Q: What is the target?

A: It is an AlwI family type II restriction endonuclease from Campylobacter hyointestinalis, possibly just one domain of it. The site combines strand and loop residues near the start of the chain with a largely hydrophobic helical surface.

Q: The target sequence is: MIYKDFLIEATMIKNKNQQLNAETTSIARHSKELQEKQKIEQRTMLIAPLIHWDVALFFKFCSKEFDSKLVPISIDAFLKLIENSPTLDCFRENYDVLINQLLLKNTDDYIDCINKTKW

The starting design, a 90-residue minibinder, is: HLTPREEYRRLVSRSGNFNAPVYAAVYILARFLKRDLEENGSPVNLILRIVVPVSPEDLDRLRVYEFEIPGDNLAGFDDLIAFNERKIAQ

Backbone model:
């Protein structure tokens, strides 16, 4: 889904290799293409029932290396983000706080944040 | 009043569709985004690309669908699923 400055994809993929291969590079490339075409920083999310460790590591690496806003997130954590966001502007602020906190964490703490609601 | 997570759980528990977790998350997201659209006057469809298993017996066999959320504000969750499942026909 593309809506203003958001690129959001939802998946039921639970298999590690499928989740990593099918979604991550495709989403990262699409986010970069949209950012260049629209000349607006994109906020990108992958929503799944559970985010596998390797997928989280890849998105963390891409976010740091490409200076881009890429967050893989579980459904439960995503719904908490909606719950805390009365407006789309508030959702942007909460998304930006989340990704900035995630980039400062080690990989294990990163995974706990995106798969749990402890943020 | 239900929180988004409470509403999600109710939608999933009432649905017989094994892809309900993704459909419920997308439904809640679509309602959230429609509040930003201002709504009314003309229907605006939202199209979400989703990746879901084709059957509960083979979770590794996946398909890509365009999950369509109708523009009107009257669409319920069950009606939305039925509409999209007819489009996803195997």
């Amino acid at each position: 889904m593309i809506y203003k400055d958001f690129l959001i994809e939802a998946t039921m993929i639970k298999n590690k290799n499928q989740q990593l291969n099918a979604e991550t590079t495709s989403i990262a490339r699409h986010s970069k293409e949209l950012q260049e075409k629209q000349k607006i920083e994109q906020r990108t999310m992958l929503i799944a029932p559970l985010i596998h460790w390797d997928v989280a590591l890849f998105f963390k690496f891409c976010s740091k290396e490409f200076d881009s806003k890429l967050v893989p997130i579980s459904i439960d954590a995503f719904l908490k983000l909606i719950e805390n966001s009365p407006t789309l502007d508030c959702f942007r602020e909460n998304y930006d706080v989340l990704i900035n906190q995630l980039l400062l964490k080690n990989t294990d703490d990163y995974i706990d944040c995106i798969n749990k609601t402890k943020w | 009043h239900l929180t988004p997570r409470e509403e999600y759980r109710r939608l999933v528990s009432r649905s017989g569709n094994f892809n309900a977790p993704v459909y419920a998350a997308v439904y809640i997201l679509a309602r959230f985004l429609k509040r930003d659209l201002e709504e009314n006057g003309s229907p605006v469809n939202l199209i979400l690309r989703i990746v879901v298993p084709v059957s509960p017996e083979d979770l590794d066999r996946l398909r890509v669908y365009e999950f369509e959320i109708p523009g009107d504000n009257l669409a319920g969750f069950d009606d939305l699923i039925a509409f999209n499942e007819r489009k996803i026909a195997q």

How are changes to the binder assessed?

A: All structures, and all verdicts on whether binding rises, falls or holds, are computed rather than measured. Each candidate is compared with the parent sequence, the best design so far.

Q: Is binding enhanced by changing Arg5 to Ser and Asn45 to Ala?

A: Yes, greatly, in the prediction. In the binder's first helix, Ser5 gives up arginine's salt bridge to target Glu83, hydrogen bond to Thr117 and packing against Leu79 and Lys80. Loop position 45, previously without a steady partner, now forms backbone hydrogen bonds with target Asp5 and Phe6. Extended backbone pairing may outweigh the losses, though neither change is tested alone. Both enter the parent sequence.

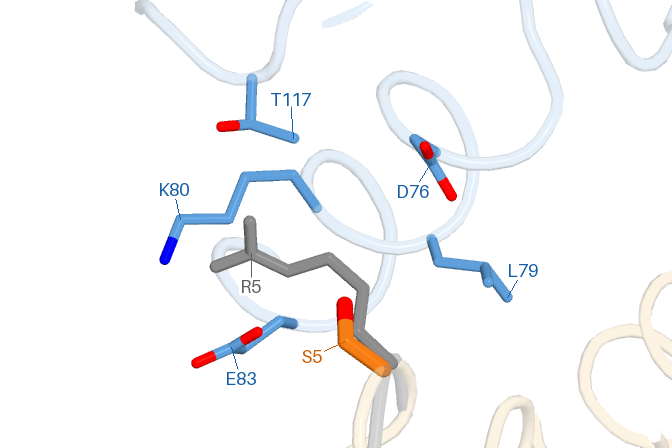
Arg5 to Ser near target Leu79, Lys80, Glu83 and Thr117, with the old side chain gray, the new one orange and target residues blue. Only one of the repeated predictions is pictured each time, with dashes for its possible hydrogen bonds; the description keeps to bonds found in a majority of the models.

Q: With Ala25 to Gly and Phe32 to Ile, does the candidate bind less or more avidly?

A: Less avidly, as modelled. Both sit in the binder's second helix. Ala25 rests against target Ile75, whereas glycine only grazes Phe78. Phe32 reaches target Ile82, Ser85, Thr87, Leu88 and Phe91, while isoleucine keeps just Ile82. Lost hydrophobic packing and glycine's flexibility could both contribute.

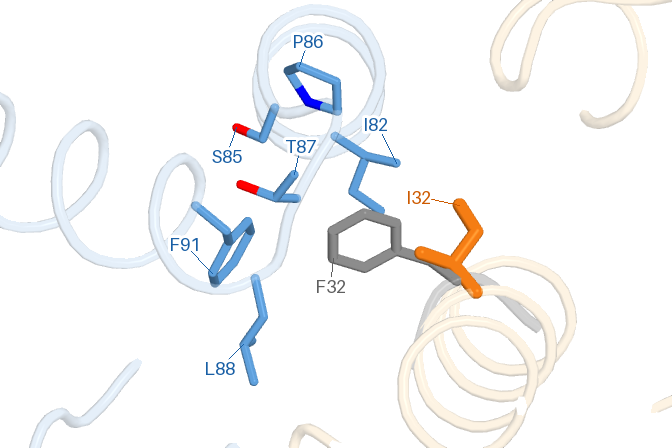
Phe32 to Ile beside target Ile82, Thr87, Leu88 and Phe91.

Q: What do Val51 to Ser and Glu68 to Asn do to affinity?

A: They leave predicted affinity about unchanged. On the binder's first strand, Ser51 keeps the backbone hydrogen bonds to target Ala10, Thr11 and Met12, trading packing on Glu9 for a hydrogen bond to Glu23. On the second strand, Asn68 loses glutamate's salt bridge to target Lys4.

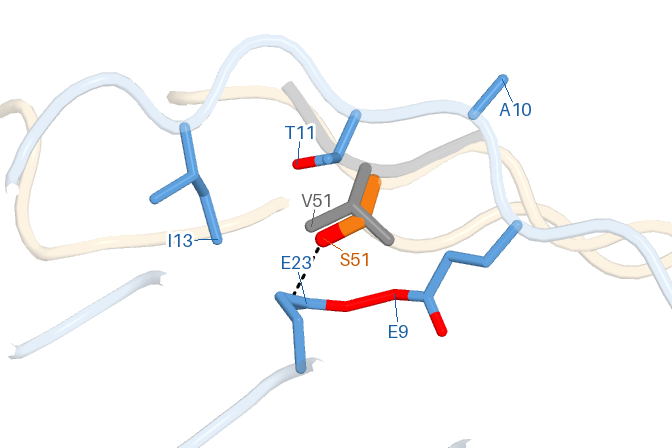
Val51 to Ser near target Glu9, Ala10, Thr11 and Glu23.

Q: Does binding get worse or better with Ile50 to Ala and Leu62 to Asn?

A: Most likely neither, by the prediction. Binder strand position 50 hardly reaches target Ala10 with either side chain. On the second strand, Asn62 loses leucine's packing against target Ile13, which suggests that this contact is dispensable.

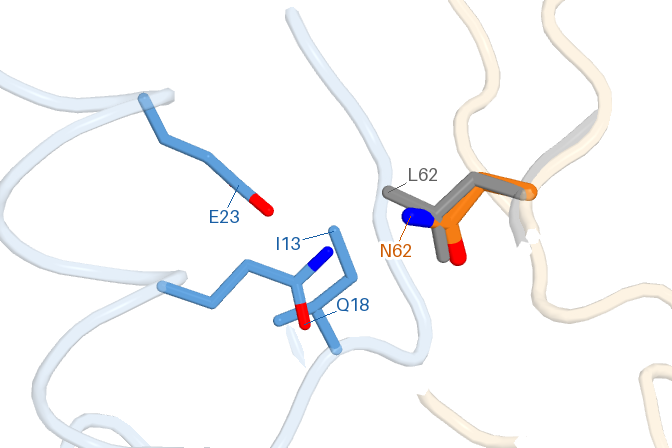
Leu62 to Asn near target Ile13, Gln18 and Glu23.

Q: Does Pro70 to Asp enhance binding?

A: No, computed binding is essentially unaltered. This binder loop position goes from no steady contact to a salt bridge with target Lys4. Such charge pairs often add little when water competes for both partners.

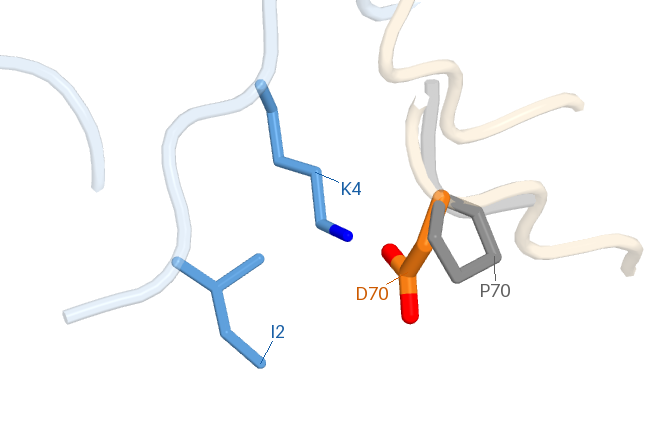
Pro70 to Asp near target Ile2 and Lys4.

Q: Does the Ile28 to Tyr candidate bind less or more avidly?

A: About equally avidly, in the model. Both side chains lie against target Leu79 from the binder's second helix. The larger ring finds no new partner, and binder Pro4 and Leu29 lose some packing.

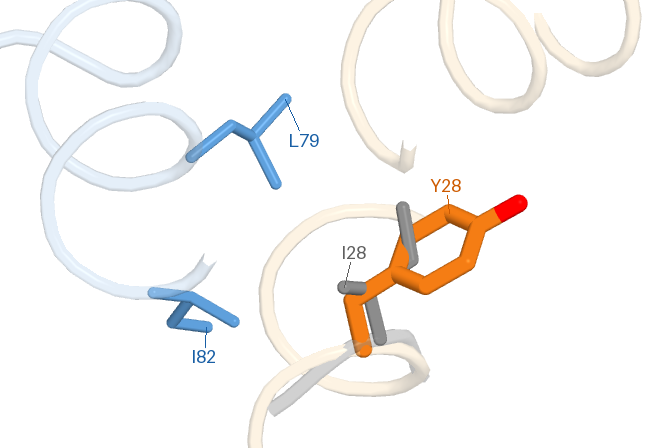
Ile28 to Tyr beside target Leu79 and Ile82.

Q: Tell me what Ser42 to Arg with Val51 to Ser does to affinity.

A: Predicted affinity stays about level. In the binder loop, position 42 swaps contact with target Leu88 for a salt bridge with Asp89. Ser51 again loses its packing on target Glu9 but preserves the backbone bonds.

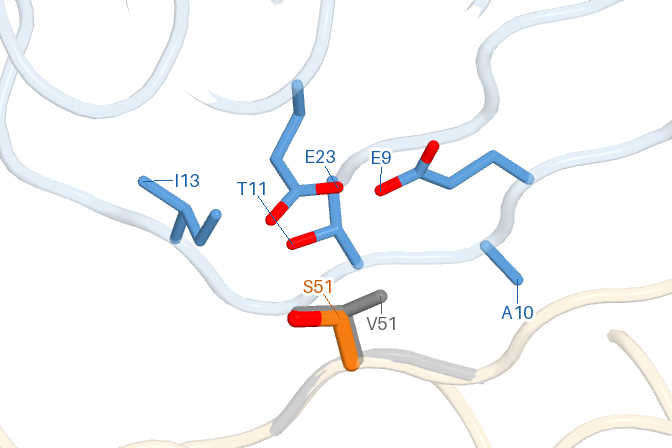
Val51 to Ser alongside target Glu9, Ala10, Thr11 and Ile13.

Q: Is binding worse or better with Val51 to Ile?

A: Neither, according to the model. Isoleucine keeps the backbone bonds and the contact with target Glu9, and also reaches Glu23. These acidic neighbours presumably offer little reward for extra hydrophobic bulk.

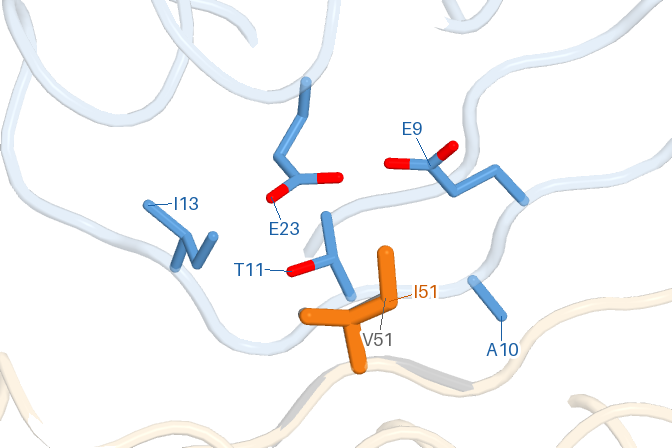
Val51 to Ile near target Glu9, Thr11 and Glu23.

Q: Is binding enhanced when Asn19 to Thr accompanies Val51 to Ile?

A: No, it is predicted to stay much the same. Binder loop residue 19 touches target Met12 either way. Ile51 lacks the packing on target Glu9 here, yet its backbone bonds persist, suggesting that they matter more than the side chain.

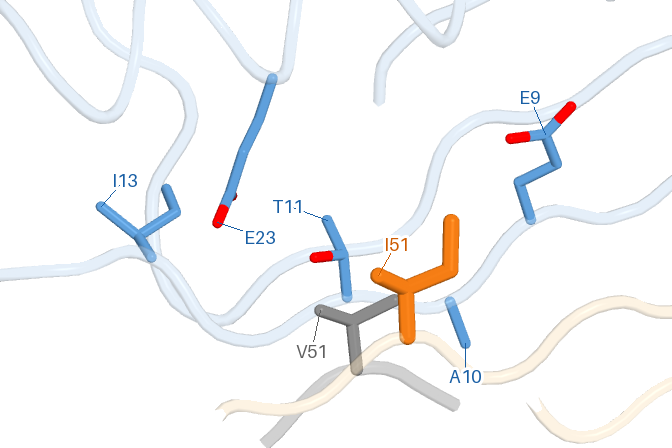
Val51 to Ile alongside target Glu9, Ala10, Thr11 and Ile13.

Q: Does Pro21 to Glu make the binder less or more avid?

A: It is modelled as about equally avid. In the binder's second helix, glutamate retains proline's contact with target Met12, adding packing on Pro49 and a salt bridge to Lys14. The cost of shedding water from the charges may offset the gain.

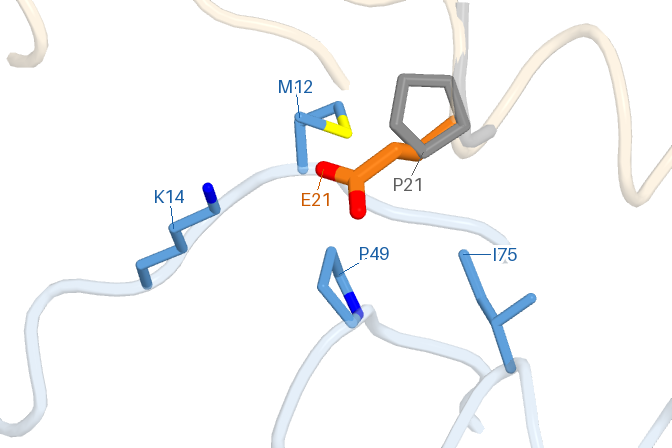
Pro21 to Glu near target Met12, Lys14 and Pro49.

Q: What does Ser42 to Val do to affinity?

A: It lowers predicted affinity. Serine touches target Leu88, while valine has no steady partner, and binder Asn19, Leu29 and Asp36 lose contacts as others form. Since arginine is tolerated, this loop may prefer a polar residue or accommodate valine's branching poorly.

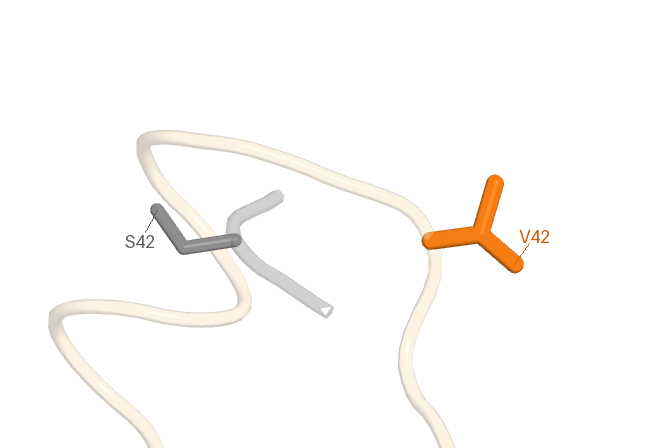
Ser42 to Val, with the old binder laid onto the new pose.

Q: Does binding get worse or better with Ala25 to Asp and Leu29 to Gly?

A: Much worse, the prediction says. In the parent sequence, Ala25 sits against target Ile75, and Leu29 against Phe78 and Ile82. The candidate has no reliable modelled placement, so its contacts are unknown. Putting a charge on this hydrophobic face while removing a leucine plausibly disrupts it, but the two effects cannot be separated.

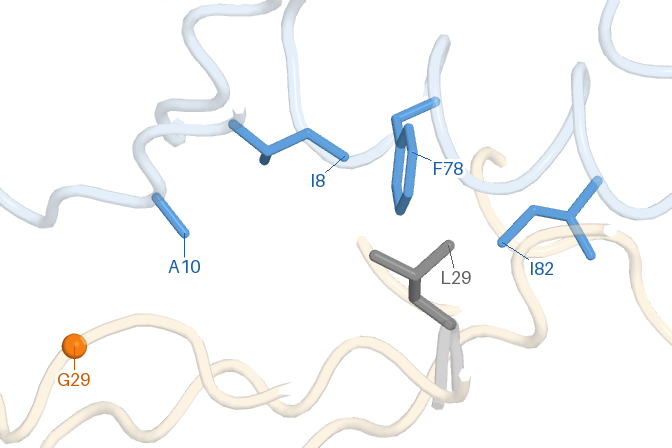
Leu29 to Gly near target Ile8, Ala10, Phe78 and Ile82, with the candidate laid onto the parent sequence's pose.

Q: Is binding enhanced by Leu62 to Met?

A: No, it is expected to be essentially unaltered. Methionine, similarly sized and also hydrophobic, takes over leucine's contact with target Ile13.

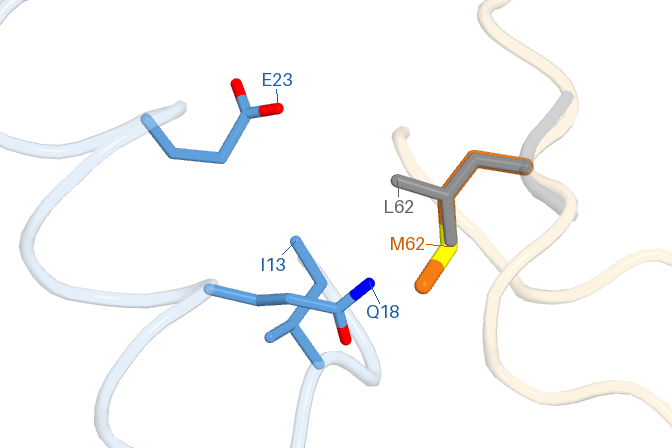
Leu62 to Met near target Ile13, Gln18 and Glu23.

Q: Does the Leu59 to Pro candidate bind less or more avidly?

A: More avidly, as computed. This binder loop residue only brushes target Gln18 before and after, so its own contacts do not explain the gain. Proline may stiffen the loop, and elsewhere binder Ala25 gains packing on target Phe78. Pro59 joins the parent sequence.

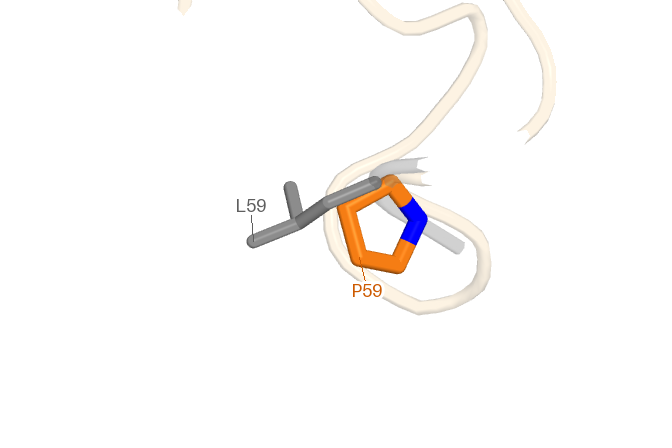
Leu59 to Pro in a binder loop.

Q: What does Ser42 to Arg alone do to affinity?

A: It leaves predicted affinity about where it is. Serine now scarcely touches target Leu88. Arginine again forms a salt bridge with target Asp89, while binder Ala25 loses its contact with target Phe78.

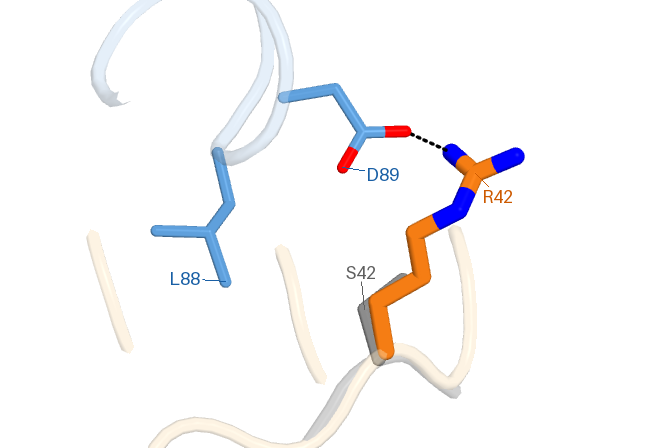
Ser42 to Arg near target Leu88 and Asp89.

Q: Does binding get worse or better with Leu33 to Lys?

A: Most likely neither, in the model. From the binder's second helix, lysine's long chain rests on target Leu88, which leucine hardly reaches. Possibly offsetting this, binder Pro43 and Ala45 lose backbone hydrogen bonds to target Arg92 and Asp5, respectively.

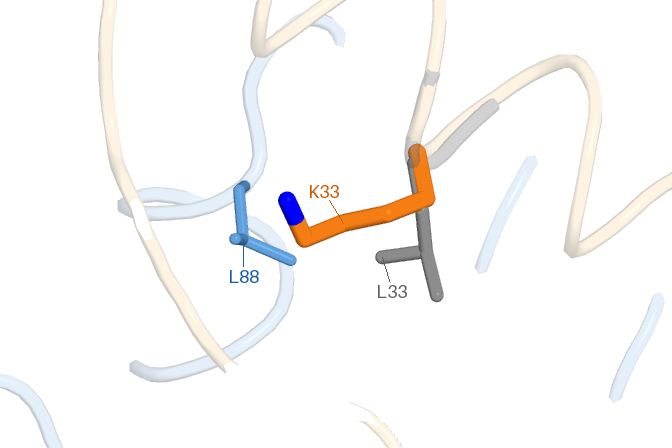
Leu33 to Lys beside target Leu88.

Q: Which design is best overall?

A: The one carrying Arg5 to Ser, Asn45 to Ala and Leu59 to Pro. It is predicted to bind far better than the starting design, with a confidently modelled interface.

Its sequence is: HLTPSEEYRRLVSRSGNFNAPVYAAVYILARFLKRDLEENGSPVALILRIVVPVSPEDPDRLRVYEFEIPGDNLAGFDDLIAFNERKIAQ

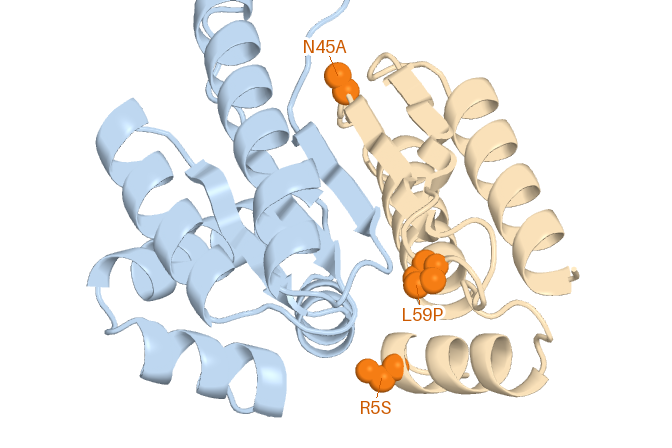
The final complex, with the target pale blue, the binder pale orange and side chains differing from the start as orange spheres.

Q: What does this target want from a binder?

A: The predictions favor a long backbone pairing beside a hydrophobic helical face. Binder Ala45, Ile47, Arg49 and Val51 hydrogen bond through their backbones along target Asp5 to Met12, with Arg49 also forming salt bridges to Glu9 and Glu23. Position 51 accepts valine, serine or isoleucine.

On the helical face, the models favor small, nonpolar Ala25, aliphatic Leu29 and aromatic Phe32 against target Ile75, Phe78, Ile82, Leu88 and Phe91, although the evidence comes from paired changes. Binder Pro4, Tyr8 and either isoleucine or tyrosine at 28 cover target Leu79. Ser5 with Ala45 is favored, as is proline at 59.

Added salt bridges from binder positions 21, 42 and 70 bring no clear predicted gain. The things to avoid are valine at 42 and combinations that put glycine or aspartate at 25 while shrinking Leu29 or Phe32.